# Reshaping an antibody against a nuclear transport factor 2 family protein

The target is a nuclear transport factor 2 family protein from a Deltaproteobacteria bacterium. The site spans strands, loops and a stretch of helix, mixing nonpolar and charged side chains.

Target sequence: MSDTSGALAADREFFKALTDGNGDALNRLLADDFILIDVMRGMEVAKTALVELVGSGQLKFESITPADVHERRYGPTAIVSGRTTMRMRFEQTSVTVQSRYVHIYIEDHGSWRMVSAQGTQIAEG

Starting antibody Fv: VH: EVQLVQSGGDLVQPGGSLRLSCAVSGFSLNTFQMTWVRQAPGRGLEWVSLIGVDGRTYYADSVKGRFTISRDNSKNTLYLQMNSLRVEDTAVYYCARDAYFFFIHAGMDYWGQGTLVTVSS VL: DIQMTQSPSALSASVGDRVTITCQASQDVGALLNWYQQKPGKAPKLLIYDSSNRATGVPSRFSGGGSGTDFTFTISSLQPEDIATYYCHQGLNSPSTFGQGTKVELK

Predicted starting complex, target first:
Amino acid sequence: MSDTSGALAADREFFKALTDGNGDALNRLLADDFILIDVMRGMEVAKTALVELVGSGQLKFESITPADVHERRYGPTAIVSGRTTMRMRFEQTSVTVQSRYVHIYIEDHGSWRMVSAQGTQIAEG
Amino acid sequence: EVQLVQSGGDLVQPGGSLRLSCAVSGFSLNTFQMTWVRQAPGRGLEWVSLIGVDGRTYYADSVKGRFTISRDNSKNTLYLQMNSLRVEDTAVYYCARDAYFFFIHAGMDYWGQGTLVTVSS
Amino acid sequence: DIQMTQSPSALSASVGDRVTITCQASQDVGALLNWYQQKPGKAPKLLIYDSSNRATGVPSRFSGGGSGTDFTFTISSLQPEDIATYYCHQGLNSPSTFGQGTKVELK
């Protein structure tokens, strides 16, 4: 088993929520002011947009394979870093993306919520 | 299956007002950036306005202060409220879905059929 | 505002000819440059997004390339159904802007 912390467990549940298309789980895992910076274009994606796209099935994560995952803790803040290979589909368009990522979590009453995510596309994994 | 059906075009006098509608189906309006583009007779395409997924709105300088883009997610309908109309606003107006996605950006991939707005004395 | 300049403004070509249209941006737009086809009386149709990617269902005779300020759009073998006006479009900054269009006609 990997080292456990609230943030590392939350990070695993985040990837599972994406691959399961589970908008309700995603809604619980993300802070209300969550912003993701898009790995392919650098555009900001708000919580409501991500939850709707995933929960409606418009954006499908066919697989997400994280690797080299580690955490740095700063009081109630945790920074999770790693690599992913993701297979994604929208309508008839499919893409595979390799990236390095950072996810930032804050602790709130024993729960860890993601407040920020950013990925950087890499050419090979 | 994705459709954008426009309505609300008319002949109006300068200084008048008009509201254009763009009813969408096959996707949820609040998950895409939505855009209005216009084309004056015999002219090229001109971007008019957009509303982002986060609800922020942007306007071309030529319409700023006079036009308002909005959406009603419960009706899955995009609107363009046009006030203080001028003769130079005469154009076919198109709504378009901008394929601005989380990981994939595909430009304006679906367009409405266009609606003519004529502003003349 | 980013100015988009297309060249030529019009051209005539025969079926089977290679057609090339250029688009120059007044500022670096990276690869955020799209190409649209518009047939008379119809809404525009997205052909190429992000400089070189064909939209779904677009025939392989259509291609695009370039980055920064200089972009090209090519029809490798012109077909009668390709008679249209073609527009480049930058999506980097608001206001997003279109080129003035290139009208393609049959000889």

Residues are numbered sequentially along each chain, not by an antibody scheme. All structures and binding effects here are computed predictions, not laboratory measurements. Each step modifies the working design, the best one so far.

## Step 1: Heavy-chain Phe103→Tyr

The modelled interaction gets stronger, and the swap is kept. Tyr103, in CDR-H3, lies against the target's Met86, Met88, Val97 and Gln121. A ring tipped with a hydroxyl plausibly suits this oily patch with its polar edge, but the starting antibody cannot be placed reliably, so there are no earlier contacts to compare.

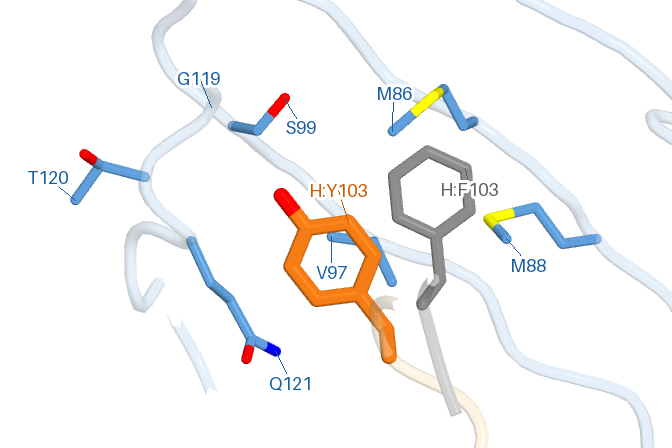
Heavy-chain Phe103→Tyr, old side chain gray and new orange, with target residues including Met86, Met88, Val97 and Gln121 in blue. Throughout, dashed lines are the polar contacts of just the one model drawn; the discussion ignores those that don't recur across predictions.

## Step 2: Heavy-chain Val53→Leu and Ala106→Ile

Together these make the modelled interaction much stronger, and both stay. Val53 only grazes the target's Met43 and Ala49, whereas leucine settles against Val45. Ala106 scarcely reaches the target's Phe90 and Thr93, while isoleucine rests on both. Larger nonpolar side chains seem to fill gaps, though neither swap can be credited alone.

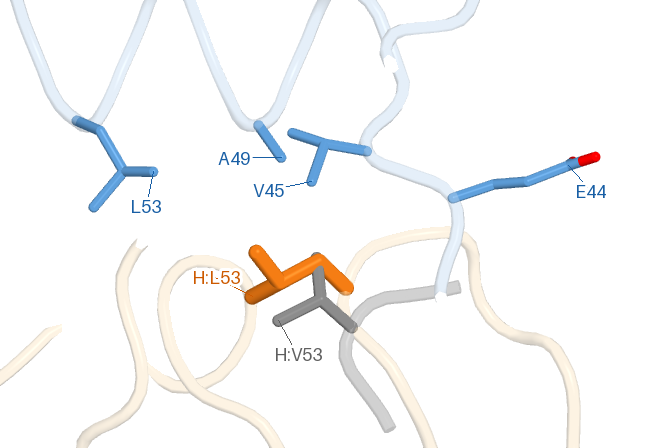
Heavy-chain Val53→Leu beside target Glu44, Val45, Ala49 and Leu53.

## Step 3: Heavy-chain Tyr58→Arg and light-chain Leu32→Arg

The modelled interaction hardly changes, so neither swap is kept. Heavy-chain position 58 trades packing against the target's Met43 for a glancing touch on Arg41 and Gly42. Light-chain Arg32 meets target Met40, as leucine does.

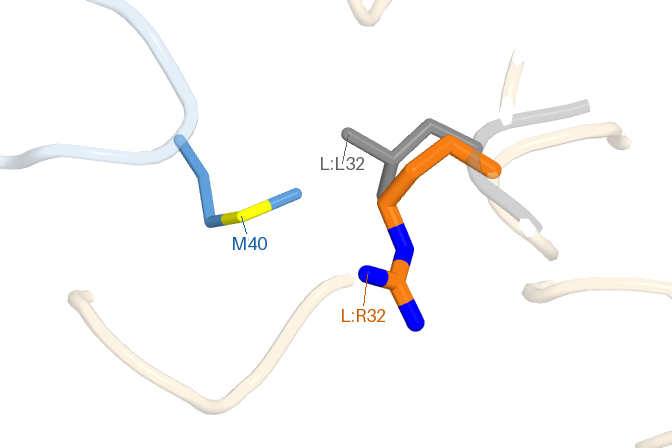
Light-chain Leu32→Arg with target Met40.

## Step 4: Heavy-chain Asn30→Arg

Predicted strength stays about level, and asparagine remains. Its hydrogen bond to the target's Glu52 becomes a salt bridge with some packing. The charge pair may only just repay the cost of shedding water and fixing a flexible side chain.

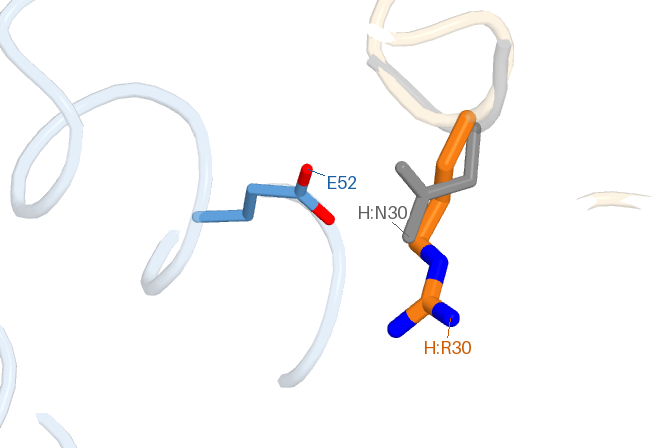
Heavy-chain Asn30→Arg with target Glu52.

## Step 5: Heavy-chain Asn30→Phe and Phe102→Leu

This pair strengthens the modelled interaction and joins the working design. Phe30 replaces the hydrogen bond to target Glu52 with packing against Ala49 and Glu52. Leu102 keeps the target's Leu36, Leu59 and Met88, leaves its Leu50, and adds a backbone hydrogen bond to its Asp38. Either swap, or both, could supply the gain.

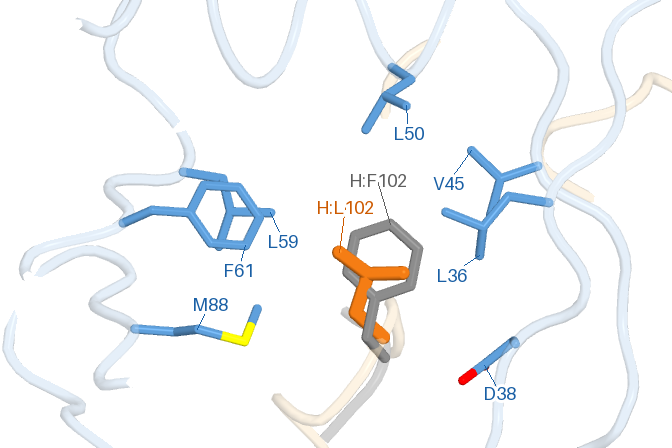
Heavy-chain Phe102→Leu among target residues including Leu36, Asp38, Leu59 and Met88.

## Step 6: Light-chain Leu32→Asn

The modelled interaction is essentially unchanged, and leucine stays. Asparagine loses the contact with target Met40 and finds no lasting replacement, suggesting that this particular contact contributes little.

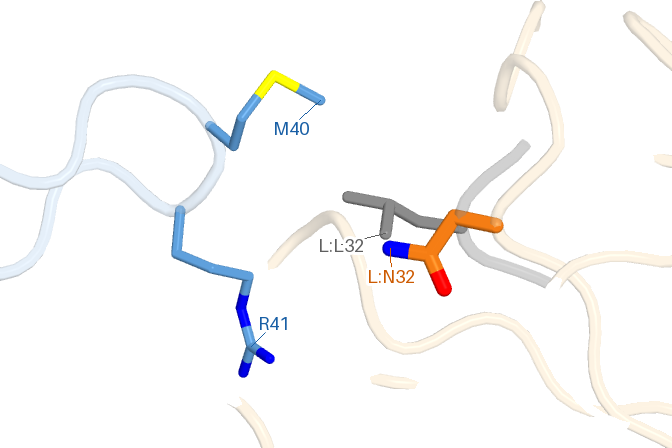
Light-chain Leu32→Asn near target Met40 and Arg41.

## Step 7: Heavy-chain Phe32→His and Phe101→Arg

The modelled interaction becomes far weaker, and both swaps are dropped. In the working design, Phe32 rests on the target's Gln58 and Phe90, and Phe101 on its Leu59 and Phe90. The variant has no dependable placement. Polar or charged replacements probably suit this largely nonpolar surface poorly, though their effects cannot be separated.

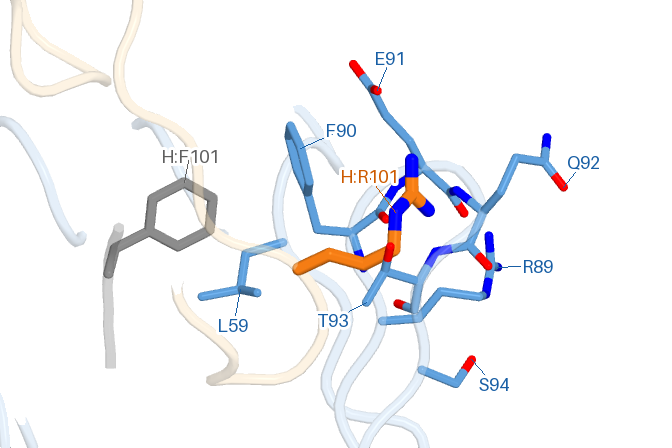
Heavy-chain Phe101→Arg overlaid on the earlier design's pose, with target residues including Leu59, Phe90 and Glu91.

## Step 8: Light-chain Ser94→Leu

A stronger modelled interaction results, and leucine is carried forward. Serine has no stable partner, while leucine reaches from CDR-L3 to the target's Met43, probably burying more nonpolar surface. Among other shifts, heavy-chain Tyr103 gains a hydrogen bond to the backbone of target Gly119, and heavy-chain Leu102 leaves target Leu59.

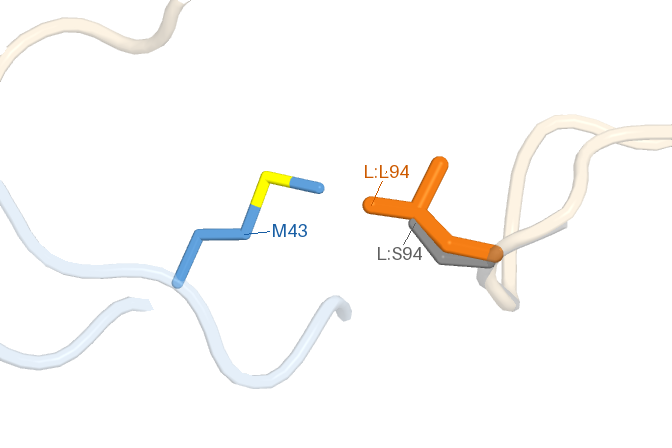
Light-chain Ser94→Leu with target Met43.

## Step 9: Heavy-chain Ile104→Phe and light-chain Gly91→Asp

The pair weakens the modelled interaction and is set aside. Phe104 retains isoleucine's contacts with target Met88, Arg89, Phe90 and Val95, adding Leu59 and Thr93. Asp91 keeps a backbone hydrogen bond to target Arg41 and adds a salt bridge. Losses elsewhere may outweigh these gains: heavy-chain Phe101 leaves target Leu53 and Leu59, and heavy-chain Thr31 loses its backbone hydrogen bond to target Gln58.

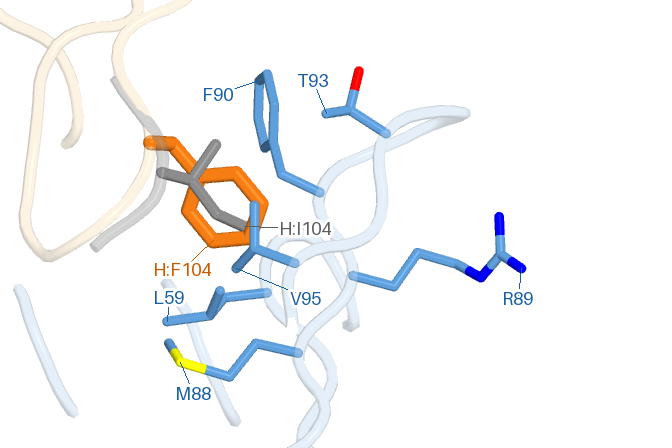
Heavy-chain Ile104→Phe with target Leu59, Met88, Arg89, Phe90, Thr93 and Val95.

## Step 10: Heavy-chain Ala99→Asp

The modelled interaction gets weaker, so alanine stays. Both residues sit against target Phe90, but a carboxylate is probably costly to bury beside that ring. Although heavy-chain Asp98 gains a salt bridge to target Arg41, heavy-chain Arg97 loses one to target Glu91, and heavy-chain Ile106 slips off Phe90.

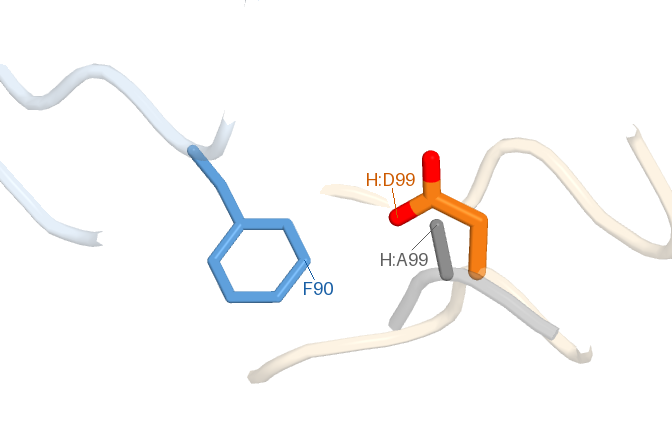
Heavy-chain Ala99→Asp with target Phe90.

## Step 11: Heavy-chain Phe101→Ile and light-chain Leu32→Trp

Predicted binding weakens, and neither swap is adopted. Ile101 still meets target Leu53, Leu59 and Phe90, while Trp32 keeps target Met40 but loses Arg41. Heavy-chain Thr31 also loses its hydrogen bonding to target Gln58. Either change in shape might unsettle the neighboring loops.

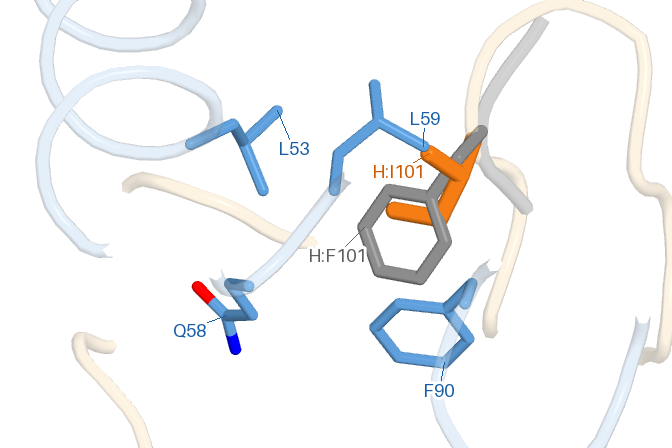
Heavy-chain Phe101→Ile with target Leu53, Gln58, Leu59 and Phe90.

## Step 12: Heavy-chain Ile104→Phe

On its own, this swap also weakens the modelled interaction, and isoleucine remains. The ring again adds target Leu59 and Thr93, but heavy-chain Thr31 stops hydrogen bonding to target Gln58 and heavy-chain Ala99 leaves target Phe90. The extra bulk appears to win local contacts by displacing others.

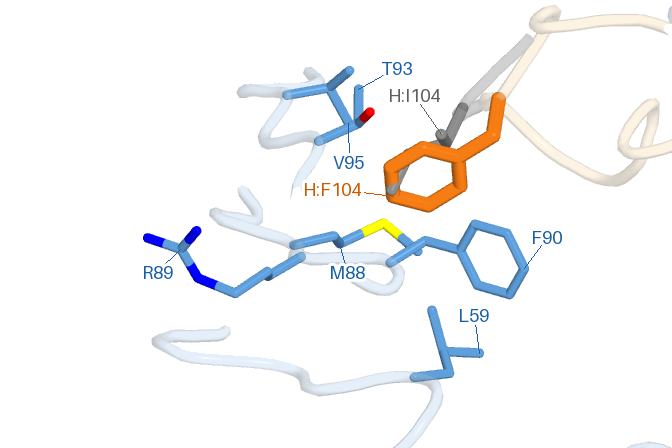
Heavy-chain Ile104→Phe among target residues including Leu59, Phe90 and Thr93.

## Step 13: Heavy-chain Thr31→Ser and light-chain Leu94→Val

The modelled interaction holds roughly steady, and the working design stands. Ser31 keeps target Leu53 but gives up threonine's packing against Glu52 and hydrogen bonds to Gln58. The shorter Val94 merely brushes target Met43. The contacts do not explain why these losses cost so little.

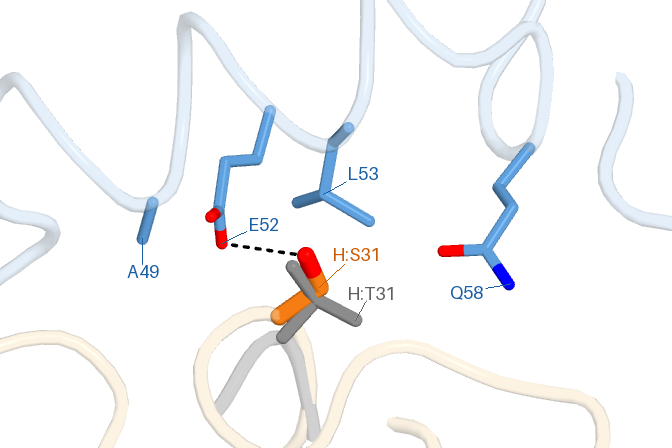
Heavy-chain Thr31→Ser with target Ala49, Glu52, Leu53 and Gln58.

## Step 14: Light-chain Leu32→Met

Little changes in the modelled interaction, so leucine is retained. Methionine, similarly sized and nonpolar, covers the same target residues, Met40 and Arg41.

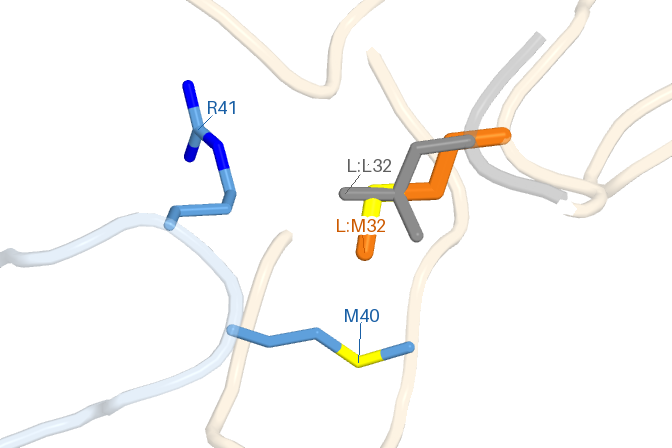
Light-chain Leu32→Met with target Met40 and Arg41.

## Step 15: Heavy-chain Leu50→Arg and light-chain Gly91→Ile

The modelled interaction comes out weaker, and both swaps are discarded. Arg50 loses leucine's hold on target Met43 without finding another. Ile91 keeps the backbone hydrogen bond to target Arg41 and adds packing there, but heavy-chain Gln33 loses its hydrogen bond to that arginine. Lost nonpolar contact, crowding or both may be responsible.

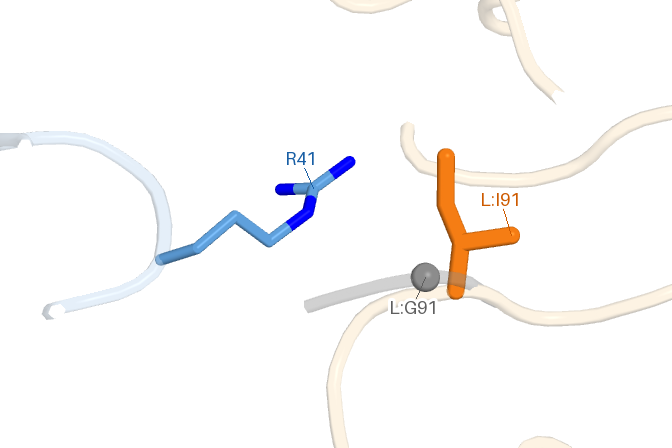
Light-chain Gly91→Ile with target Arg41.

## Step 16: Heavy-chain Leu53→Ile

This swap weakens the modelled interaction and is not kept. Isoleucine gives up target Val45 and only skims Met43 and Ala49, like the original valine. Both branch close to the backbone, so leucine's more distant branch may be what fits against Val45.

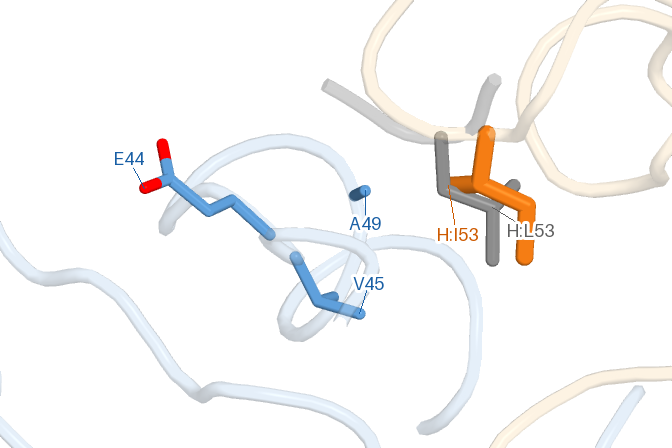
Heavy-chain Leu53→Ile with target Glu44, Val45 and Ala49.

## Step 17: Heavy-chain His105→Asp and light-chain Leu92→Phe

The result is a weaker modelled interaction, and the pair is left out. Asp105 exchanges histidine's packing against target Met40 for a salt bridge with Arg41, while Phe92 touches Met40 as leucine does. Heavy-chain Ala99 and Ile106 both lose target Phe90, which may cost more than the charge pair returns.

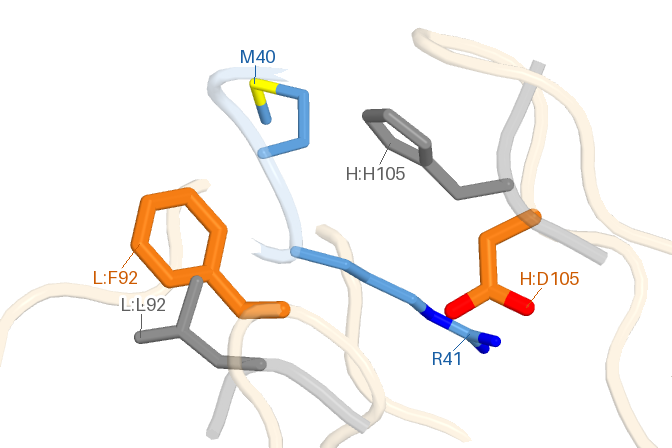
Heavy-chain His105→Asp and light-chain Leu92→Phe with target Met40 and Arg41.

## The final design

The best design is the one from step 8, carrying heavy-chain Asn30→Phe, Val53→Leu, Phe102→Leu, Phe103→Tyr and Ala106→Ile, plus light-chain Ser94→Leu. Its modelled interaction is far stronger than the starting antibody's, and its interface is predicted with confidence.

Final sequence: VH: EVQLVQSGGDLVQPGGSLRLSCAVSGFSLFTFQMTWVRQAPGRGLEWVSLIGLDGRTYYADSVKGRFTISRDNSKNTLYLQMNSLRVEDTAVYYCARDAYFLYIHIGMDYWGQGTLVTVSS VL: DIQMTQSPSALSASVGDRVTITCQASQDVGALLNWYQQKPGKAPKLLIYDSSNRATGVPSRFSGGGSGTDFTFTISSLQPEDIATYYCHQGLNLPSTFGQGTKVELK

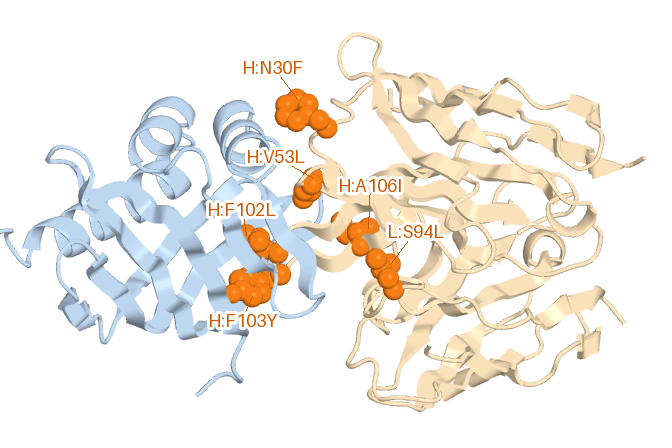
The whole final complex, target pale blue and antibody pale orange, with side chains that differ from the start as orange spheres.

## What this target wants

The predictions favor a largely nonpolar CDR-H3 covering the target around Met88 and Phe90: heavy-chain Ala99, Phe101, Leu102, Ile104 and Ile106, supported by Phe32 from CDR-H1. Heavy-chain Tyr103 offers both a ring and a hydrogen bond. Around this core, they favor leucine at heavy-chain 53 for target Val45 and at light-chain 94 for target Met43, though valine at 94 is tolerated in a paired swap.

Polar contacts complete the modelled interface, with heavy-chain Gln33, Arg56 and Arg97 meeting target Arg41, Glu44 and Glu91, respectively. Light-chain 32 is permissive, accepting asparagine or methionine with little change.

The predictions argue against aspartate at heavy-chain 99, phenylalanine at 104, isoleucine at 53, and polar replacements for the heavy-chain rings at 32 and 101 together. No swap that forms its own new salt bridge comes with stronger predicted binding, whereas well-fitted nonpolar side chains repeatedly do.